A Minibinder for the Archaeal Endonuclease VapC

The starting design is a helical minibinder of 63 residues that lays its first helix across a largely helical surface of its target, the archaeal tRNA(fMet)-specific endonuclease VapC.

Target sequence: MILDTTFLIDLMKDDPTAVKRLKEMEKDKIRQNIASPTLYELYVGIMLSSKPEKEKRKVLDTLASMNILGLSAKSAAKAGEVQGKLIREGKMIDPEDAMIAGIALHNKEIVLTKNVEHFSRIRALITETYKKKQE

Starting binder: MDLEKIMRKMLDIQAAQYYHYLLMYEEYGKDNKEIKKKLKEAKEGYEEFKEAFEEFLEEKKKQ

Structure prediction before any mutation:
Amino acid sequence: MILDTTFLIDLMKDDPTAVKRLKEMEKDKIRQNIASPTLYELYVGIMLSSKPEKEKRKVLDTLASMNILGLSAKSAAKAGEVQGKLIREGKMIDPEDAMIAGIALHNKEIVLTKNVEHFSRIRALITETYKKKQE
Amino acid sequence: MDLEKIMRKMLDIQAAQYYHYLLMYEEYGKDNKEIKKKLKEAKEGYEEFKEAFEEFLEEKKKQ
Repeated sequence: MILDTTFLIDLMKDDPTAVKRLKEMEKDKIRQNIASPTLYELYVGIMLSSKPEKEKRKVLDTLASMNILGLSAKSAAKAGEVQGKLIREGKMIDPEDAMIAGIALHNKEIVLTKNVEHFSRIRALITETYKKKQE
Repeated sequence: MDLEKIMRKMLDIQAAQYYHYLLMYEEYGKDNKEIKKKLKEAKEGYEEFKEAFEEFLEEKKKQ
């Protein structure tokens, strides 16, 4: 399972739904992975916060048990294939989302996110949400 | 599509991973062999990409 920025933010805020999903993953022995573009976003957010040292500690403590999946030559190539196809279809996405998708597809991982719509243009990618639909 | 902007973003992502493992190393101590291995890998990956990017910039200036 690749945990995106939206999940990690909710987790660090002690959101009950995010906390519950994390505990289920631990019980089911599902590996918890962070893509390196998500790591970058978290550290940018730390520097923009009102209390950078407090937020840095929280991020470090939250990620301590998680695995980092980086950009390799193969995952970067997969990301380029994803974005190139989308550009030809007039459906370009943010480069970071394409990189996350390339990492997920290369590693055969599902992306856990609050916003499945962010990845909906990438048909080969499997996404899951931890938020119930509000009807 | 600006290749230079994409390469700068990728370099920043590599730097964040290197920085993350520096912090992990400081926090969880020098005796954690897995953290030390990850730190070395992240440092090497960052340095290799940085060198490639600097070469790209030098070639761009010649054009």

Along that helix, binder Ile13 rests against target Ser36, Pro37, Tyr40 and Met99, while binder His20 sits among target Leu39, Tyr43, Leu63 and Ile68. Salt bridges flank this mostly hydrophobic stretch, joining binder Lys9 to target Glu96 and binder Glu27 to target Arg57. All structures and binding effects here are computed estimates that still need testing by experiment.

Every replacement is made in the binder. Each variant is built on and compared with the reference, meaning the best design so far, and only variants predicted to improve on it are carried forward.

In which direction does changing alanine 16 to phenylalanine and leucine 23 to methionine push binding? Ala16 touches target Tyr40, and Leu23 touches target Tyr43, Lys56 and Leu60. Predicted binding moves downward. Phe16 adds contact with target Tyr43, but Met23 keeps only Leu60, which binder Met24 loses. Poorer packing around position 23 may outweigh the gain.

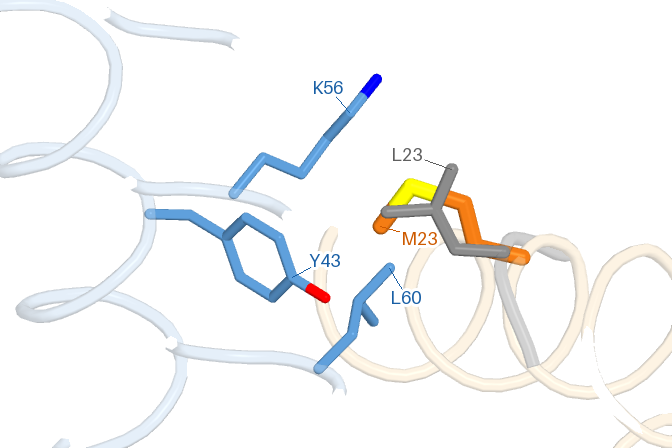
Leucine 23 to methionine beside target Tyr43, Lys56 and Leu60, with the old side chain gray, the new one orange and target residues blue. In every panel, a dashed line is a polar contact in that particular model; the text goes by what most predictions agree on, which may be fewer bonds.

Does changing methionine 1 to phenylalanine and glutamate 27 to aspartate reduce affinity? Met1 has no lasting contact, while Glu27 pairs with target Arg57 and touches Leu60. No, predicted affinity stays about as it is. The shorter aspartate gives up Leu60 but keeps the salt bridge, which may be enough, and Phe1 finds no partner.

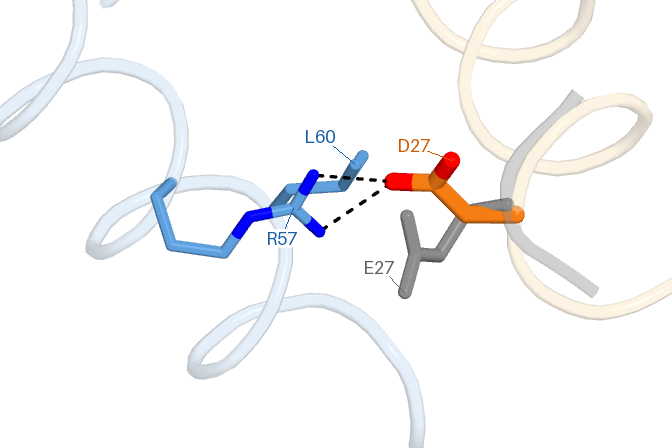
Glutamate 27 to aspartate beside target Arg57 and Leu60.

What is the verdict on glutamine 14 to tyrosine with glutamate 27 to leucine? Gln14 grazes target Leu71, and Glu27 meets target Arg57 and Leu60. Unfavourable, with weaker predicted binding. Tyr14 hydrogen-bonds to the Leu71 backbone, but Leu27 cannot form a salt bridge and only brushes Leu60, which binder Met24 loses. Since aspartate is tolerated here, the missing charge is a plausible cause.

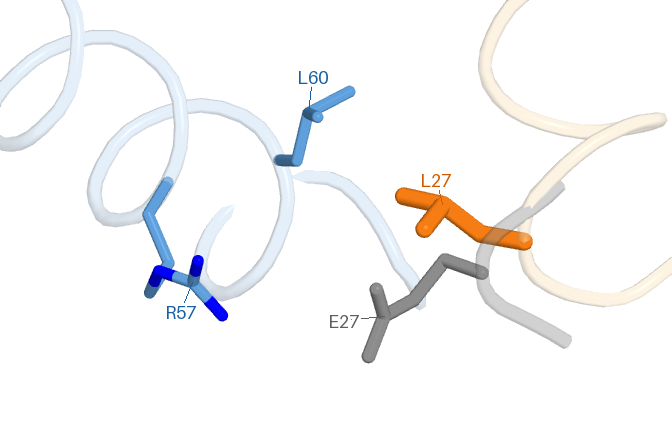
Glutamate 27 to leucine beside target Arg57 and Leu60.

Is it true that changing methionine 1 to leucine, tyrosine 19 to leucine and leucine 23 to phenylalanine gives poorer binding? Met1 is unengaged, Tyr19 touches target Tyr43, and Leu23 meets target Tyr43, Lys56 and Leu60. No, this variant is predicted to bind more strongly and becomes the reference. Leu19 and Phe23 keep those partners and Leu1 grazes target Ile87 and Met92, though binder Lys9 leaves target Tyr40. The phenylalanine ring may fill its site better, but its share of the gain is not isolated.

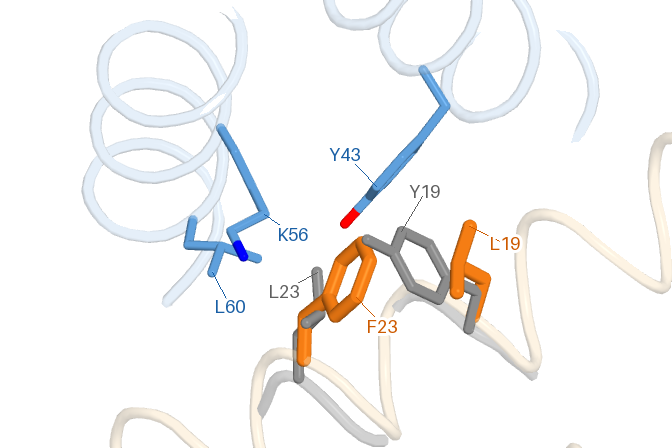
Leucine 23 to phenylalanine and tyrosine 19 to leucine beside target Tyr43, Lys56 and Leu60.

Which way do histidine 20 to phenylalanine and tyrosine 28 to histidine push binding? His20 hydrogen-bonds to target Tyr43 amid Leu39, Leu63 and Ile68, and Tyr28 hydrogen-bonds to target Asp61. Sharply downward, in the prediction. The binder cannot be placed reliably, so its new contacts are unknown. One possible cause is that phenylalanine cannot supply the hydrogen bond of His20.

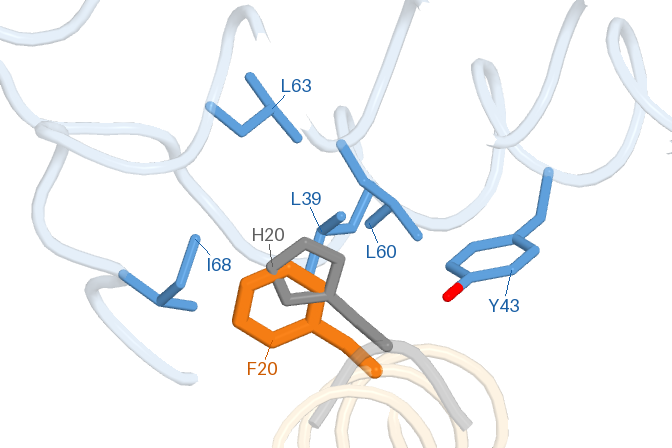
Histidine 20 to phenylalanine with target Leu39, Tyr43, Leu63 and Ile68.

Does changing lysine 9 to arginine and leucine 19 to phenylalanine reduce affinity? Lys9 lies against target Glu96 in a salt bridge, and Leu19 touches target Tyr43. Yes, predicted affinity falls. Arg9 keeps the bridge without the packing, Phe19 has no stable partner, and binder Gln17 loses target Leu39. The larger side chains seem to fit less well.

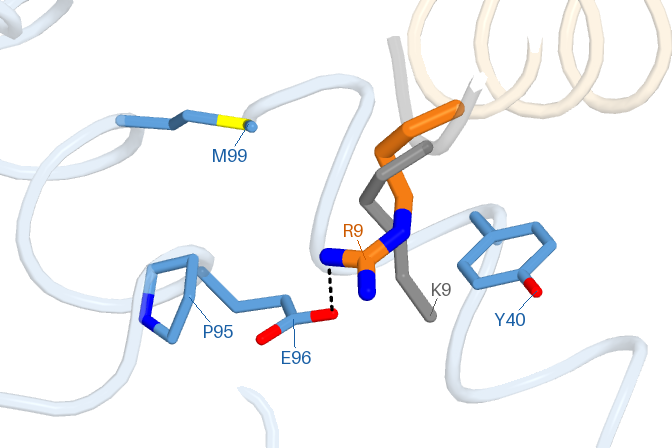
Lysine 9 to arginine beside target Tyr40, Pro95, Glu96 and Met99.

What is the verdict on glutamine 14 to asparagine with glutamine 17 to histidine? Gln14 skims target Leu71, and Gln17 rests on target Leu39 and Ile68. Favourable: predicted binding improves, and both replacements enter the reference. Asn14 still skims Leu71, and His17 touches only Ile68. Binder Lys9 regains target Tyr40 and binder Ile13 reaches target Leu71, while binder Leu19 loses target Tyr43. The helix may settle differently, but these contacts do not clearly explain the gain.

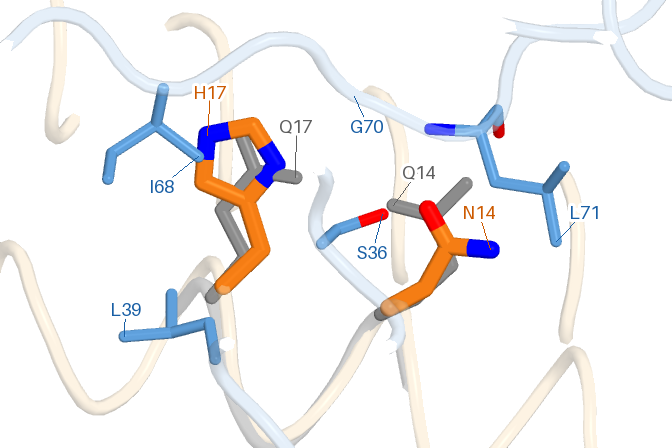
Glutamine 17 to histidine and glutamine 14 to asparagine beside target Leu39, Ile68 and Leu71.

Does a variant with methionine 10 to isoleucine and isoleucine 13 to phenylalanine bind more poorly than the reference? Met10 touches target Leu71, Ala76 and Met99, and Ile13 touches target Ser36, Pro37, Tyr40 and Leu71. Yes, it is predicted to. Ile10 misses Ala76, Phe13 trades Leu71 for target Glu96 and Met99, and binder Lys9 loses target Tyr40. Isoleucine may lack methionine's reach, and the new ring may crowd the lysine.

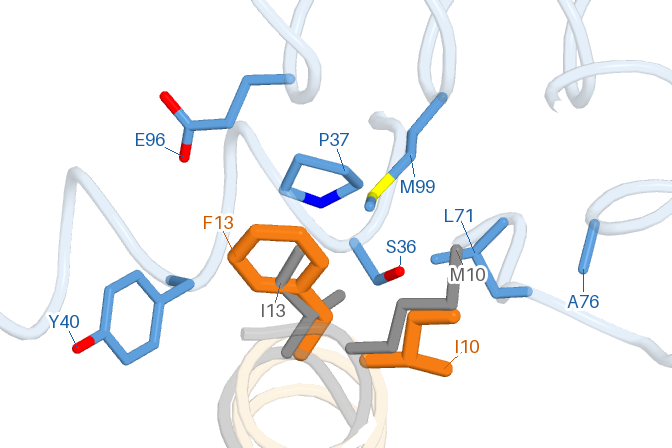
Isoleucine 13 to phenylalanine and methionine 10 to isoleucine beside target Tyr40, Leu71, Ala76, Glu96 and Met99.

In which direction do histidine 17 to leucine, histidine 20 to serine and phenylalanine 23 to tyrosine push binding? His17 touches target Ile68, His20 bonds to target Tyr43 within its hydrophobic site, and Phe23 meets target Tyr43, Lys56 and Leu60. Predicted binding drops steeply, and no dependable bound arrangement emerges. Serine probably leaves the His20 site underfilled, though the other replacements may contribute.

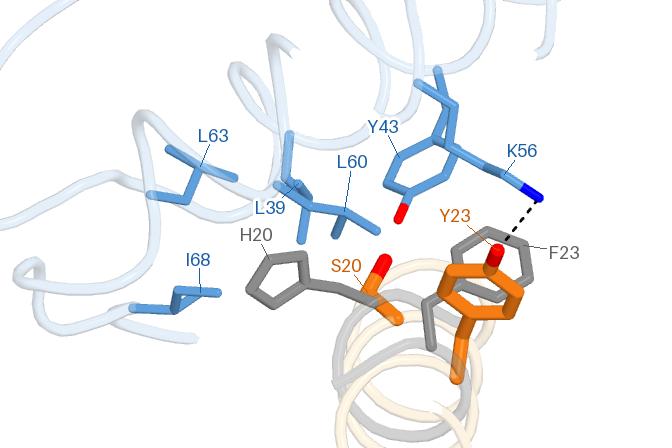
Histidine 20 to serine and phenylalanine 23 to tyrosine with target Leu39, Tyr43, Lys56 and Leu60.

Does changing arginine 8 to lysine and tyrosine 21 to glutamate reduce affinity? Arg8 has no consistent partner, and Tyr21 leans on target Ile68. No, it raises predicted affinity, and this variant becomes the reference. Lys8 is also unengaged, Glu21 only brushes Ile68, and binder Ile13 loses target Leu71. These contact changes do not explain the improvement.

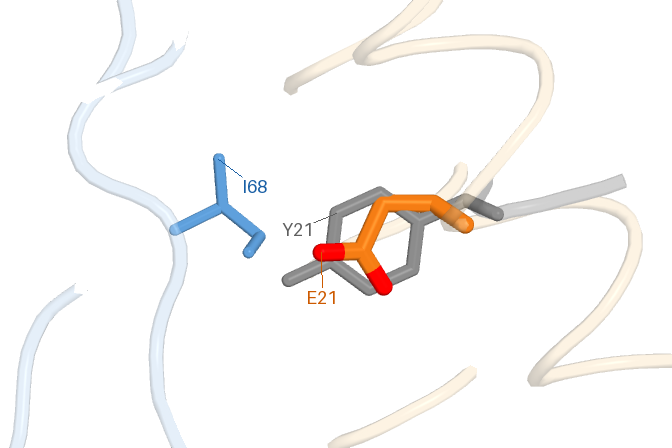
Tyrosine 21 to glutamate beside target Ile68.

What is the verdict on glutamate 34 to valine with lysine 37 to glutamine? Both sit on the binder's second helix with no lasting hold on the target. Neutral: predicted binding is essentially unchanged, probably because the new side chains do not engage the target either.

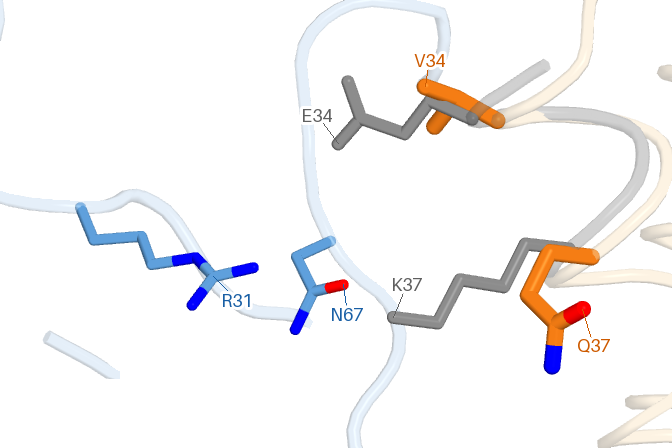
Glutamate 34 to valine and lysine 37 to glutamine with target Arg31 and Asn67.

Is it true that returning asparagine 14 to glutamine, glutamate 21 to tyrosine and phenylalanine 23 to leucine weakens binding? Asn14 now hydrogen-bonds to the backbone of target Leu71, Glu21 grazes target Ile68, and Phe23 meets target Tyr43, Lys56 and Leu60. Yes, modelled binding is weaker. Gln14 keeps the bond and Tyr21 settles against Ile68, but Leu23 misses Lys56. Binder Lys9, Met10 and Phe49 also lose target Tyr40, Ala76 and Ser72, respectively, suggesting a looser fit overall.

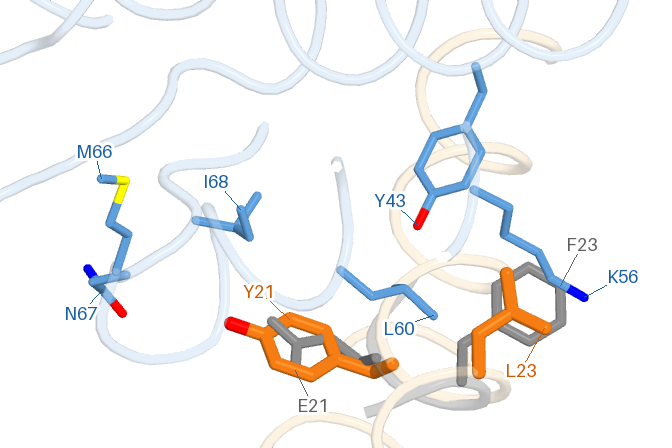
Phenylalanine 23 to leucine and glutamate 21 to tyrosine beside target Tyr43, Lys56, Leu60 and Ile68.

Which way do methionine 10 to phenylalanine, aspartate 12 to methionine and histidine 17 to asparagine push binding? Met10 touches target Leu71, Ala76 and Met99, Asp12 skims target Tyr40, and His17 now touches target Leu39 and Ile68. Far downward, by prediction. Phe10 keeps the same partners and Met12 rests on Tyr40, but Asn17 loses Ile68, and binder Phe49 leaves target Leu71 and Ser72. A rigid ring at position 10 may displace Phe49.

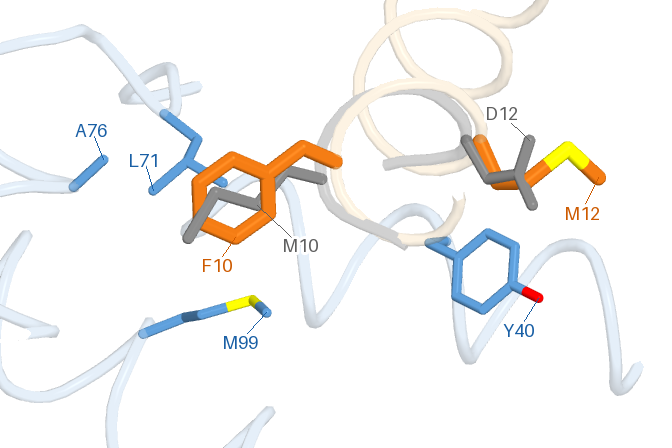
Methionine 10 to phenylalanine and aspartate 12 to methionine beside target Tyr40, Leu71, Ala76 and Met99.

Does changing methionine 10 to threonine, alanine 16 to aspartate and glutamate 21 to aspartate reduce affinity? Met10 spans target Leu71, Ala76 and Met99, Ala16 touches target Tyr40, and Glu21 grazes target Ile68. Yes, predicted affinity falls greatly. The aspartates keep their predecessors' contacts, but Thr10 reaches only Leu71. Binder Phe49 loses target Leu71, although binder Ile13 gains target Met99. An underfilled hydrophobic patch and a charge pressed against Tyr40 could both be costly.

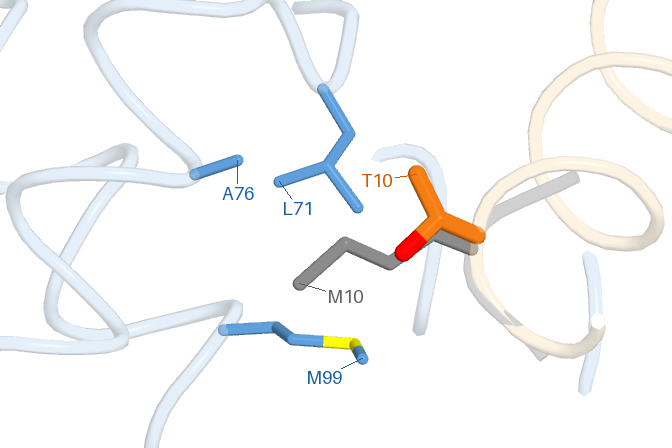
Methionine 10 to threonine beside target Leu71, Ala76 and Met99.

What is the verdict on histidine 20 to asparagine with phenylalanine 49 to tyrosine? His20 sits among target Leu39, Tyr43, Leu63 and Ile68, and Phe49 lies against target Leu71 and Ser72. Unfavourable, with much weaker predicted binding. Asn20 keeps the hydrogen bond to Tyr43 but loses Leu63 and Ile68, and Tyr49 exchanges its packing for a bond to the Leu71 backbone. Binder His17 and Met24 gain contacts, while binder Met10 loses target Ala76. This suggests that a hydrogen bond cannot stand in for ring packing here.

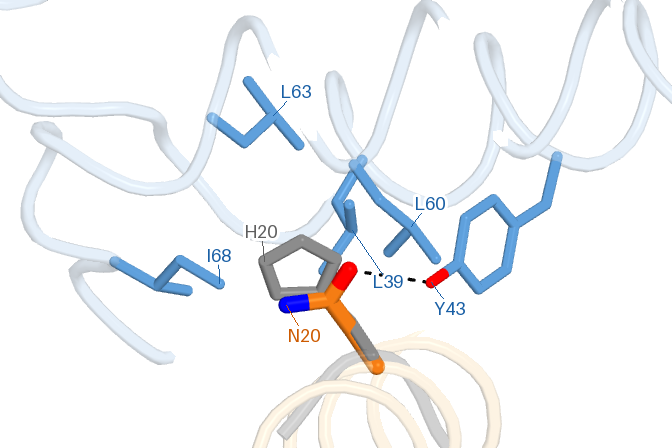
Histidine 20 to asparagine beside target Leu39, Tyr43, Leu63 and Ile68.

Does a variant with tyrosine 28 to phenylalanine and lysine 37 to glutamine bind more poorly than the reference? Tyr28 hydrogen-bonds to target Asp61 and touches Ala64, while Lys37 is unengaged. No, predicted binding is comparable. Phe28 keeps Ala64 without the bond, and Gln37 remains free. The hydroxyl seems dispensable, perhaps because water can take its place.

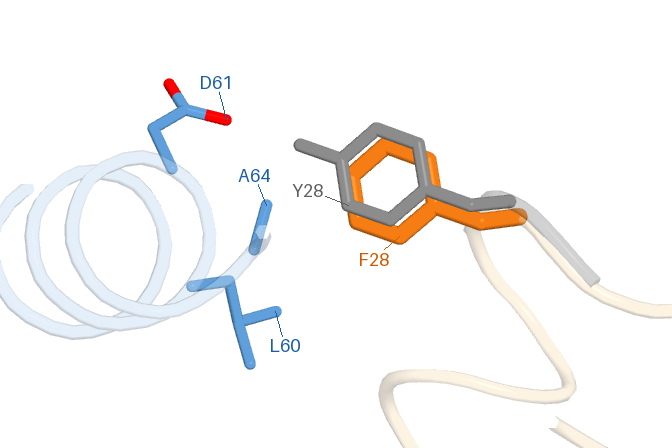
Tyrosine 28 to phenylalanine beside target Leu60, Asp61 and Ala64.

In which direction do leucine 1 to tyrosine and lysine 9 to proline push binding? Leu1 now rests on target Ile87, and Lys9 touches target Tyr40 and pairs with Glu96. Strongly downward, as computed. Tyr1 merely grazes target Met92, and Pro9 holds nothing. Binder Ile13 gains target Leu71 and Met99, but binder Phe49 loses Leu71. Besides removing the salt bridge, proline probably distorts the helix, since it lacks a backbone amide hydrogen.

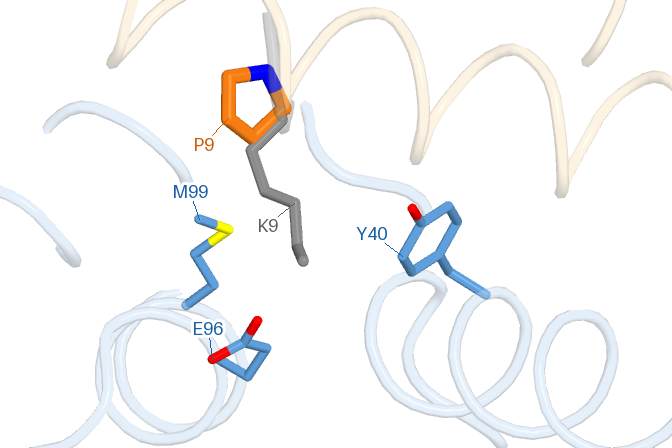
Lysine 9 to proline beside target Tyr40, Glu96 and Met99.

The best design overall is the reference carrying Leu1, Lys8, Asn14, His17, Leu19, Glu21 and Phe23. It is predicted to bind far better than the starting design, and its interface is modelled with confidence.

Final binder: LDLEKIMKKMLDINAAHYLHELFMYEEYGKDNKEIKKKLKEAKEGYEEFKEAFEEFLEEKKKQ

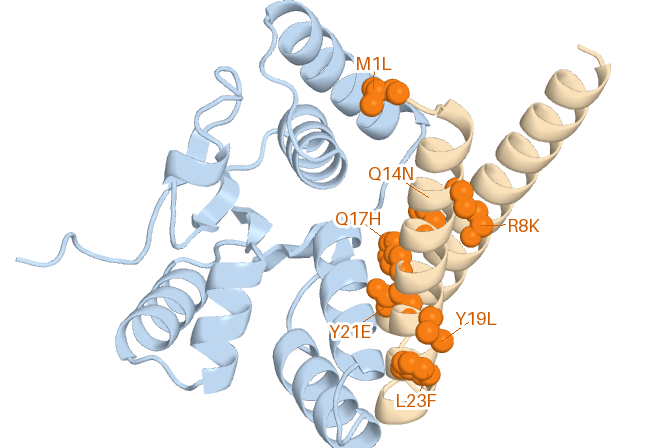
The final complex, with the target pale blue, the binder pale orange and side chains that differ from the start as orange spheres.

For this target, the predictions favour an unbroken helix with a closely fitting face, although each preference is inferred from replacements made in groups. Binder His20 appears central, combining ring packing with a hydrogen bond to target Tyr43, and every variant lacking it is predicted to be far worse. The favoured binder also has long, flexible Met10 against target Leu71, Ala76 and Met99, aliphatic Ile13 and small Ala16 against target Tyr40, and aromatic Phe23 against target Tyr43, Lys56 and Leu60. Binder Asn14, His17, Leu19 and Phe49 support this face. On its flanks, the predictions favour a lysine at position 9 facing target Glu96 and an acidic residue at position 27 facing target Arg57.

Binder positions 34 and 37 tolerate the replacements tried, and position 28 accepts tyrosine or phenylalanine. The predictions argue against proline in the binding helix, shorter or aromatic residues at position 10, extra bulk at 13, bulk or negative charge at 16, and giving up snug packing or a salt bridge for the sake of a hydrogen bond.